Target, an Rrf2 family transcriptional regulator from a Bacillota bacterium: MQTEGGRMFKVSTKLRYGLRFLADLALYGNEGVISTKEVALRQHVSNNYLRQLVMQLSKEKIIGSARGKHGGVFLLKKPEEITLYDLYVLFEGKVQVVDCVDEHFTCDFDISLCTTRNLWIDLNRHIVEYLKKTTLKTILEEKGE

Starting design, a 63-residue minibinder: PITLEEFEELFDDEEAFEKHRAAWDVYKEENGPDATIRDFLEHMAEVNPGSKPYFERLLEELQ

This is the structural model for those sequences.
Amino acid sequence: MQTEGGRMFKVSTKLRYGLRFLADLALYGNEGVISTKEVALRQHVSNNYLRQLVMQLSKEKIIGSARGKHGGVFLLKKPEEITLYDLYVLFEGKVQVVDCVDEHFTCDFDISLCTTRNLWIDLNRHIVEYLKKTTLKTILEEKGE
Amino acid sequence: PITLEEFEELFDDEEAFEKHRAAWDVYKEENGPDATIRDFLEHMAEVNPGSKPYFERLLEELQ
């Protein structure tokens, strides 16, 4: 069995479901506050998995979460303030297509002789740029026509 | 300033009130002791396109 998503940049399940959760809240939260149970049922995820997403999003002040029988979740940030970059960093860490794009990485090969490092740095910058310009609002506008 | 009684009166049923009351408590904790219920309602109208008309109507009822 082979694990994908080692050191390569990848859109993980957590990022995908985090995005779907936020979009669900913005589209189906007619009263602005929605139970996590309702979202979990609609998104086909376990309550425990959704709770993990809520904890991370709440810590970063993207959503508010009220506990208890009448608890629920609501947006703390506008859709245009929620970038794909911020969500990626939250769930995955740095955008890093290979180790050598990290300034703190110590490569065994002489960096002055490396013919490909600048290529990967440039690719990584393009990915970051795309992620920063893409927001929850961008995603919602595509769904709404 | 809007009292909790006035806030409760905006909602047609107890479940809606309790849900928004719980969210208001979280909002207040996140935004500090000077946050008001009106601030919360304006926030909700601003951040959620799906519920914007709902909260704008509630804000109008406070006139």
């Amino acid at each position: 069995m082979q694990t994908e998503g080692g050191r390569m940049f990848k859109v993980s399940t957590k990022l995908r479901y985090g995005l779907r959760f936020l979009a669900d809240l913005a589209l189906y939260g007619n009263e602005g506050v929605i139970s996590t149970k309702e979202v979990a049922l609609r998104q086909h995820v376990s309550n425990n998995y959704l709770r993990q997403l809520v904890m991370q999003l709440s810590k970063e002040k993207i959503i508010g979460s009220a506990r208890g029988k009448h608890g629920g979740v609501f947006l703390l940030k506008k859709p245009e303030e929620i970038t794909l970059y911020d969500l990626y960093v939250l769930f995955e860490g740095k955008v890093q297509v290979v180790d050598c794009v990290d300034e703190h990485f110590t490569c065994d090969f002489d960096i002055s002789l490396c013919t490909t490092r600048n290529l990967w740095i440039d690719l990584n910058r393009h990915i970051v740029e795309y992620l920063k310009k893409t927001t929850l609002k961008t995603i919602l506008e595509e769904k709404g026509e | 300033p809007i009292t909790l009684e006035e806030f409760e009166e905006l909602f047609d049923d107890e479940e809606a009130f309790e849900k928004h009351r719980a969210a208001w408590d979280v909002y207040k904790e996140e935004n500090g002791p000077d946050a008001t219920i009106r601030d919360f309602l304006e926030h909700m109208a601003e951040v959620n396109p799906g519920s914007k008309p709902y909260f704008e109507r509630l804000l109008e009822e406070l006139q």

The site on the target includes a largely nonpolar strand surface (Gly64, Ala66, Phe74, Leu75), the end of a helix (Leu25 to Leu27) and the following loop (Gly29 to Val33). That loop bears the acidic Glu31, while other target loops present His70, Lys61, Lys77 and Lys78. The starting design meets this surface with helices 2, 3 and 4 and the loop between the last two. Below, residues belong to the binder unless assigned to the target. All structures and reported effects are computed by a model, not measured.

## Trial 1: E15A and M44P

With E15A and M44P, affinity for the target is predicted to fall sharply. In the starting design, Met44 rests against target Gly32 and Phe74, while Glu15 only grazes target His70. The variant cannot be placed reliably, so its contacts are unknown. Proline lacks a backbone NH and may disrupt helix 3, although the two changes are not tested apart. The starting sequence remains the working design.

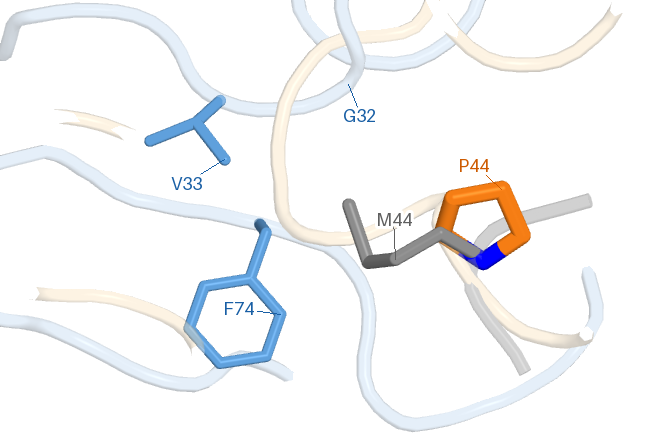
M44P near target Gly32, Val33 and Phe74, with the variant laid onto the earlier pose (old side chain gray, new orange, target residues blue). Each close-up shows one of several predicted models, with close polar atoms joined by dashes; only those that persist from model to model count as bonds in the text.

## Trial 2: S51A

Applied to the working design, S51A is about neutral for predicted binding. Serine and alanine at this loop position both lie against target Asn30 and Glu31, which suggests that the hydroxyl adds little at this stage. Ser51 is retained.

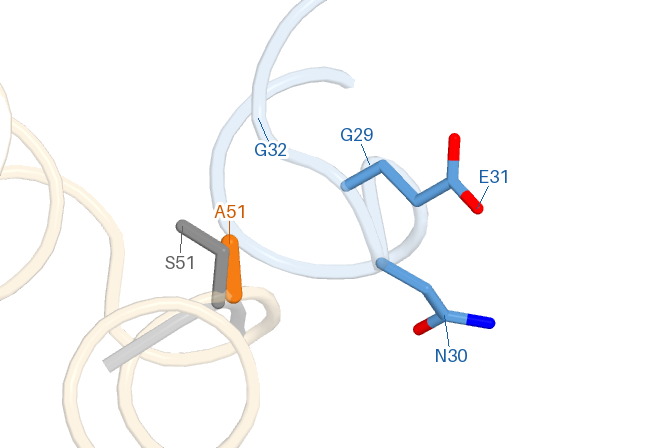
S51A beside target Gly29, Asn30, Glu31 and Gly32.

## Trial 3: E15Y and A23M

By the model's reckoning, the variant with E15Y and A23M is a far weaker binder than the working design. Both changes enlarge residues of helix 2, where Glu15 skims target His70 and Ala23 fits against target Val33 and Phe74. Crowding at the closer contact is plausible, but no dependable pose emerges to show it. Neither change is kept.

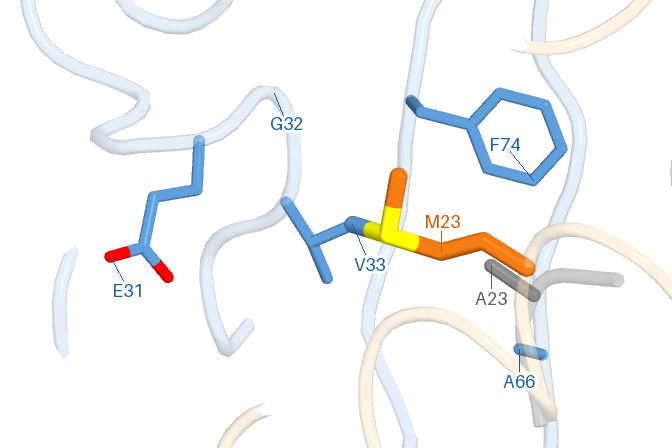
A23M with target Glu31, Gly32, Val33, Ala66 and Phe74.

## Trial 4: V47A

Where V47A is made, the binder's predicted affinity climbs. Val47, in helix 3, contacts target Leu75, Lys77 and Lys78, and of these alanine keeps only Leu75. Elsewhere, His43 reaches target Lys77, Pro49 meets target Leu140, and Ser51 trades its contact with target Asn30 for a hydrogen bond to the backbone of target Glu31. Val26 leaves target Gly64, and Asn48 loses its hydrogen bond to the backbone of target Leu25. The smaller side chain may let its neighbors settle more favorably. V47A enters the working design.

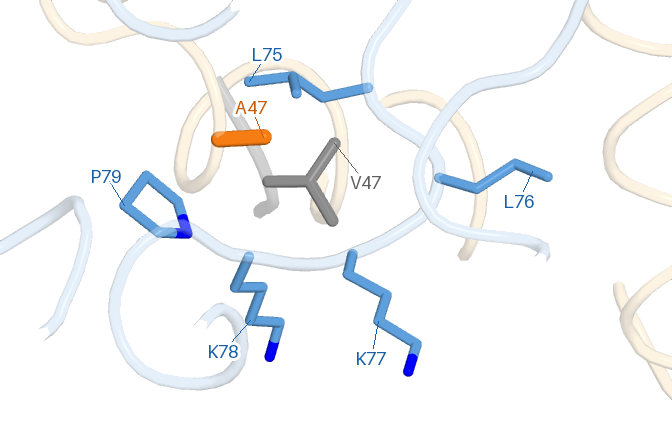
V47A beside target Leu75, Leu76, Lys77, Lys78 and Pro79.

## Trial 5: N48A

The notable feature of N48A is that it strengthens the modelled interaction with the target. Asn48, already without its hydrogen bond, only brushes target Leu25, Ala26, Gly32 and Leu75, and alanine is similarly detached. His20 gains contact with target Glu31 and Ala23 with target Val33, while Ala47 and Pro49 ease away from target Leu75 and Leu140, respectively. Removing an amide with no partner on the target may lower the cost of shedding water from this loop. N48A is carried forward.

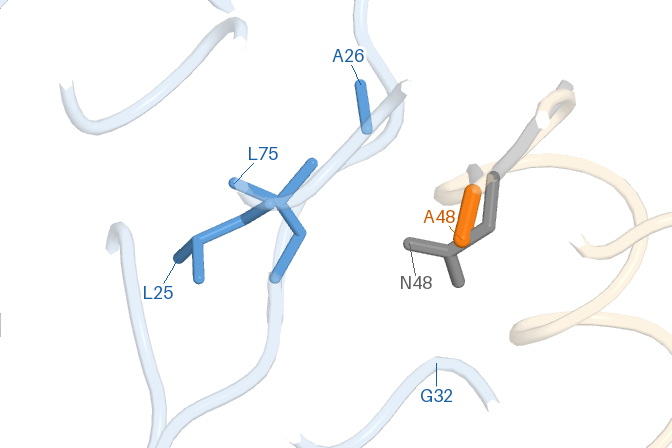
N48A with target Leu25, Ala26, Gly32 and Leu75.

## Trial 6: E15R and E30N

If E15R and E30N are introduced, the computed verdict for binding is improvement. Arg15 lies against target His70, as Glu15 does in the working design. The binder's new Asn30 still touches target Leu76 but gives up glutamate's salt bridge to target Lys61. Lys19 gains target His70, while Ala23 loses target Val33 and Val26 loses target Ala66. A less negative helix 2 may suit the region around target Glu31, but the contacts offer no clear explanation and neither change can be credited alone. Both are adopted.

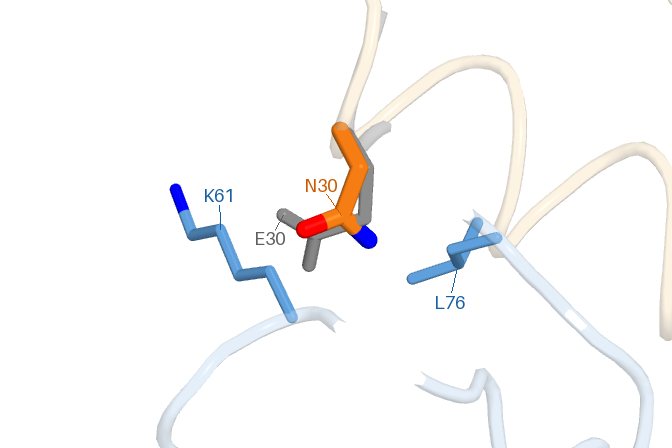
E30N with target Lys61 and Leu76.

## Trial 7: A48W

In the event of A48W, affinity is expected to decrease greatly. Ala48 barely reaches target Leu25, Ala26 and Gly32, whereas tryptophan presses on target Ala26 and Leu75. Since alanine also outperforms asparagine, this loop position seems to need a small residue more than it needs added contact. Ala48 stays.

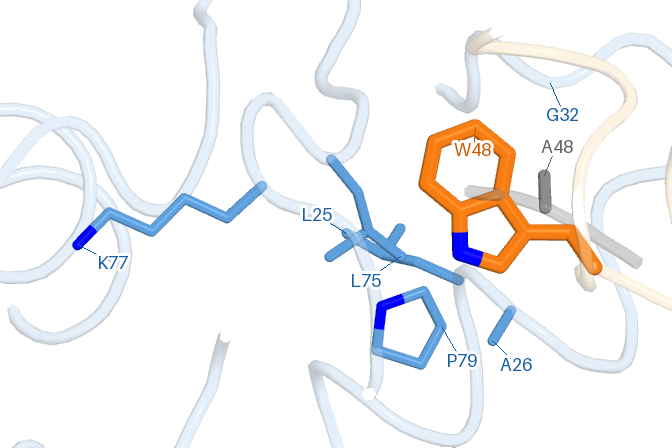
A48W among target Leu25, Ala26, Gly32, Leu75, Lys77 and Pro79.

## Trial 8: H20L and V26L

Applied to the working design, H20L and V26L strongly disfavor predicted binding. His20 lies on target Glu31 and hydrogen-bonds to its backbone; a leucine side chain cannot form that bond and makes only faint contact. Leu26 keeps valine's contacts with target Gly64 and Phe74 and adds target Ser65 and Ala66. The lost hydrogen bond is a likely cost, though extra bulk against the strand could also contribute. Both changes are discarded.

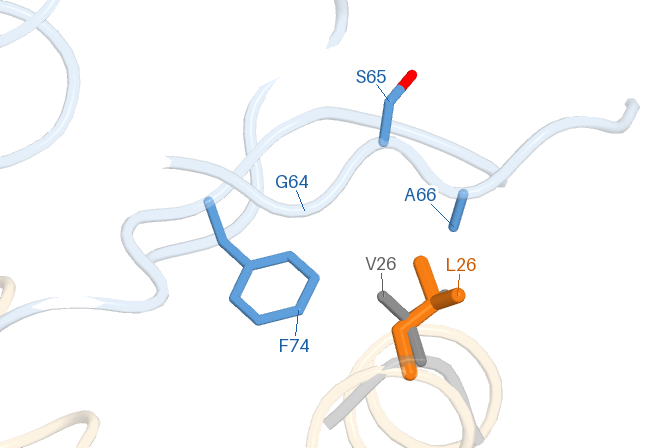
V26L with target Gly64, Ser65, Ala66 and Phe74.

## Trial 9: F55K

The model rates the F55K variant a much weaker binder than the working design. Phe55, in helix 4, covers target Glu31 and Gly32, while lysine finds no stable partner on the target. The backbone hydrogen bond between Gly50 and target Ala26 also disappears, and Arg15 and Lys19 leave target His70. Some contacts form elsewhere, but such scattered losses suggest that the ring helps seat the whole binder. Phe55 is retained.

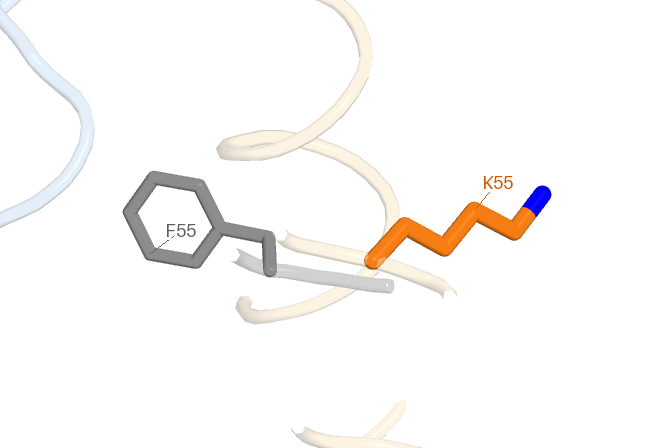
F55K, with the old binder laid onto the new pose and no target residue near enough to draw.

## Trial 10: A47V

When A47V restores the starting residue, predicted affinity slips. Ala47 now only skirts the target, whereas valine bears on target Leu75 and Lys78. However, His43 loses target Lys77, His20 fits less closely on target Glu31, and Ser51 loses a hydrogen bond it now makes to the backbone of target Gly32. As in trial 4, valine appears to make its contacts at the expense of others. Ala47 stays.

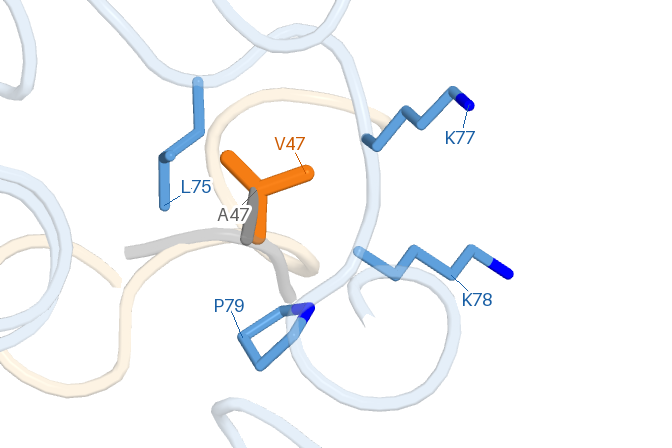
A47V with target Leu75, Lys77, Lys78 and Pro79.

## Trial 11: A23G

The main point about A23G is that it weakens the predicted interaction. Ala23 sits on target Phe74, and glycine scarcely reaches it. New contacts of Tyr27 with target Phe74 and of Val26 with target Ala66 evidently do not compensate. Glycine removes a nonpolar methyl group and may also loosen helix 2. The change is not kept.

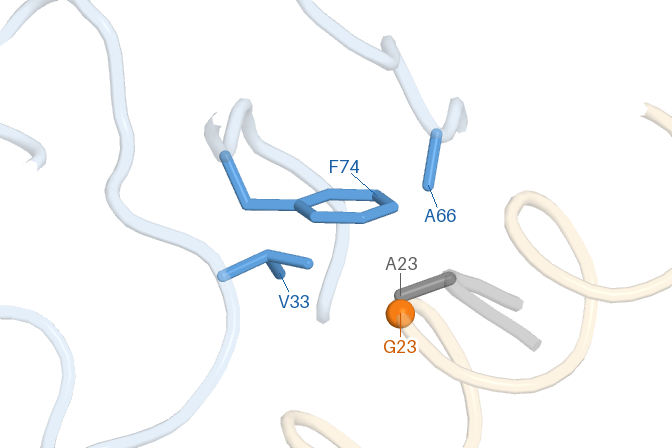
A23G with target Val33, Ala66 and Phe74.

## Trial 12: E46D

If E46D is introduced, the forecast for binding is essentially no change. Glutamate and aspartate both contact target Lys78 and form a salt bridge with it, the flexible lysine presumably accommodating the shorter acid. The working design keeps Glu46.

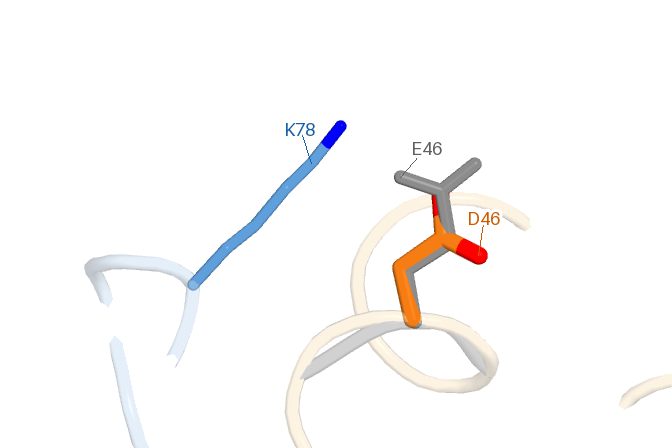
E46D beside target Lys78.

## Trial 13: A23M

With A23M alone, affinity is predicted to decrease. Methionine keeps alanine's contact with target Phe74 and adds target Gly32 and Val33, but Glu18 parts from target His70. The longer side chain may push helix 2 out of position. Together with the glycine result, this points to a space suited to a methyl group, and Ala23 remains.

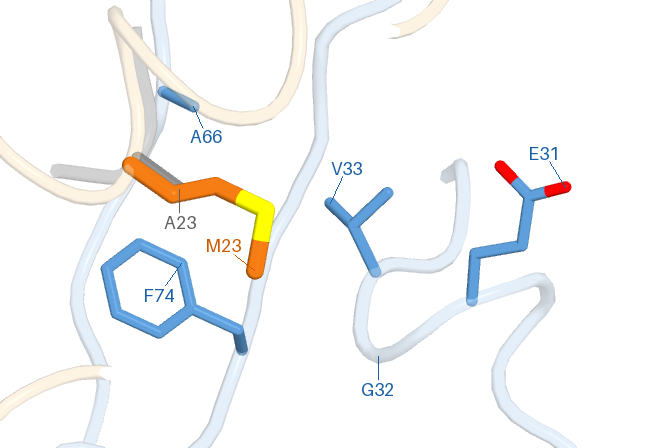
A23M among target Glu31, Gly32, Val33, Ala66 and Phe74.

## Trial 14: G50N

Made in the working design, G50N disfavors binding in the model. Gly50 forms a backbone-to-backbone hydrogen bond with target Ala26; asparagine loses it and leans on target Leu27 instead. Glycine's small size and conformational freedom probably let the loop approach the end of the target helix. Gly50 is retained.

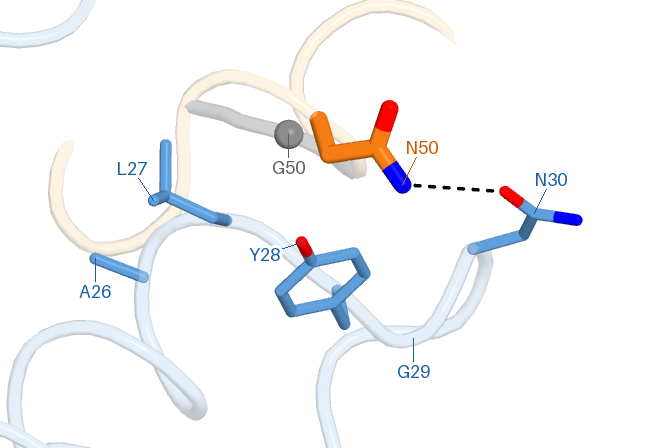
G50N with target Ala26, Leu27, Tyr28, Gly29 and Asn30.

## Trial 15: E46A and F55L

By the model's estimate, the variant with E46A and F55L binds more weakly than the working design. Ala46 still touches target Lys78 but cannot form the salt bridge, and Leu55 retains only a trace of the phenyl ring's contact with target Glu31 and Gly32. Either loss could account for the result, which comes despite gains that include a hydrogen bond from His43 to the backbone of target Leu76. Neither change is adopted.

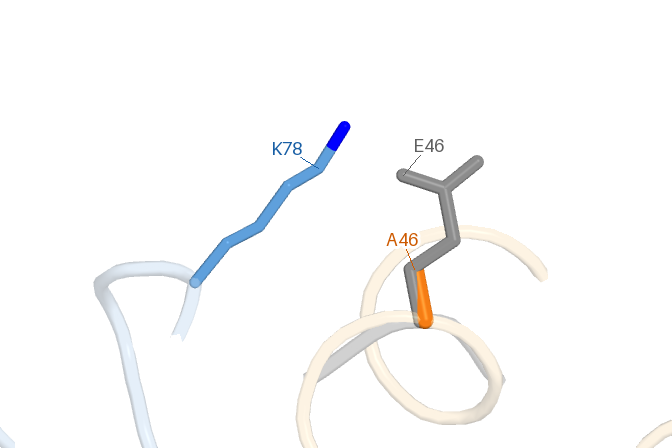
E46A beside target Lys78.

## Trial 16: A16V and A48N

Where A16V and A48N are made, computed affinity drops steeply. Val16 rests on target Glu31, which alanine only grazes, while Asn48, like Ala48, stays loosely near target Leu25, Ala26 and Gly32. Ala47 gains target Leu75 and Lys19 loses target His70. Trial 5 suggests that asparagine carries part of the cost, and valine may add to it by crowding the target's acidic side chain. Both alanines stay.

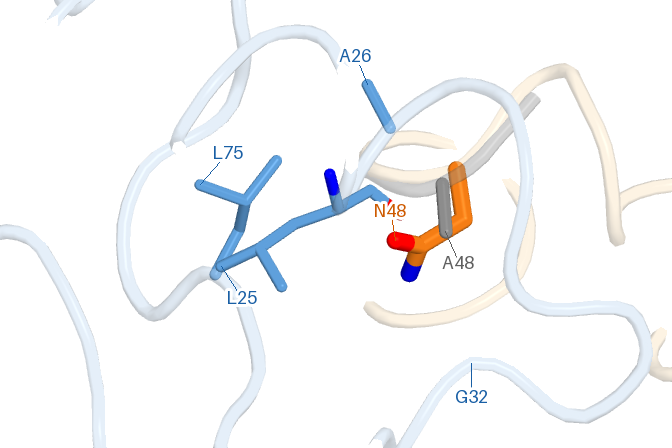
A48N with target Leu25, Ala26, Gly32 and Leu75.

## Trial 17: R15E and K19L

The predicted effect of R15E with K19L is to weaken the interaction greatly. Lys19 forms a salt bridge with target Glu31 and lies along target Val33 and His70, whereas leucine loses the bridge and only brushes target Val33, Gly71 and Gly72. Glu15 hardly reaches target His70, which Arg15 contacts, and Glu18 loses it too. The result fits a need for positive charge on this part of helix 2, although the changes are not separated. Both are discarded.

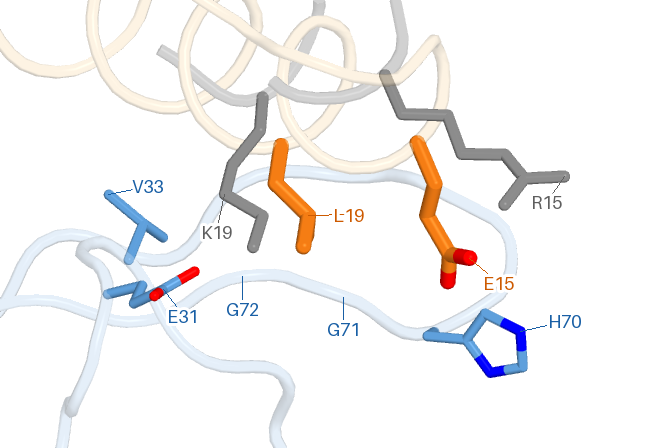
K19L and R15E with target Glu31, Val33, His70, Gly71 and Gly72.

## Final design and target preferences

The best design carries V47A, N48A, E15R and E30N. It is predicted to bind far better than the starting design, and its interface is modelled with confidence.

Final sequence: PITLEEFEELFDDERAFEKHRAAWDVYKENNGPDATIRDFLEHMAEAAPGSKPYFERLLEELQ

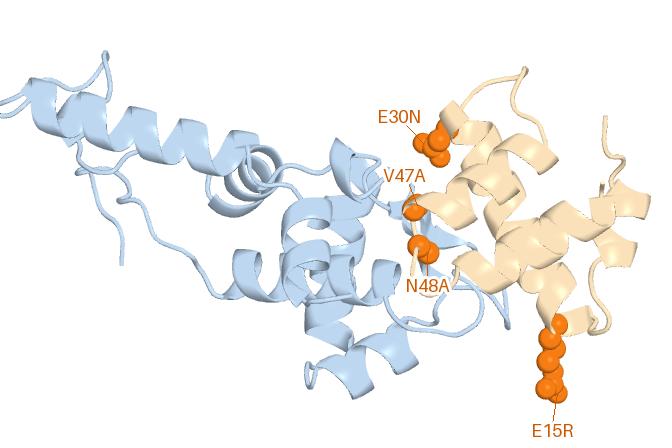
The final complex, with the target pale blue, the binder pale orange and side chains that differ from the start as orange spheres.

The predictions favor a binder that surrounds target Glu31 and Gly32 with a positive side chain at position 19, a hydrogen-bonding one at 20 and an aromatic ring at 55, supported by Ser51 and Tyr54. The evidence for positions 19 and 20 comes only from paired changes. Target Phe74 is covered by the nonpolar Ala23, Val26 and Met44, with alanine preferred at 23 over both glycine and methionine. His43 and Gly50 hydrogen-bond to the target backbone, and either acid at 46 pairs with target Lys78. Arg15 and Asn30 are favored as a pair, even without a salt bridge to target Lys61.

The predictions disfavor residues larger than alanine at 23, 47 and 48, even where they touch more of the target. They also argue against asparagine in place of Gly50, loss of the ring at 55 and, less directly, proline in helix 3. Overall, they favor small side chains where the binder approaches closely, which appear to leave room for the surrounding polar and aromatic contacts.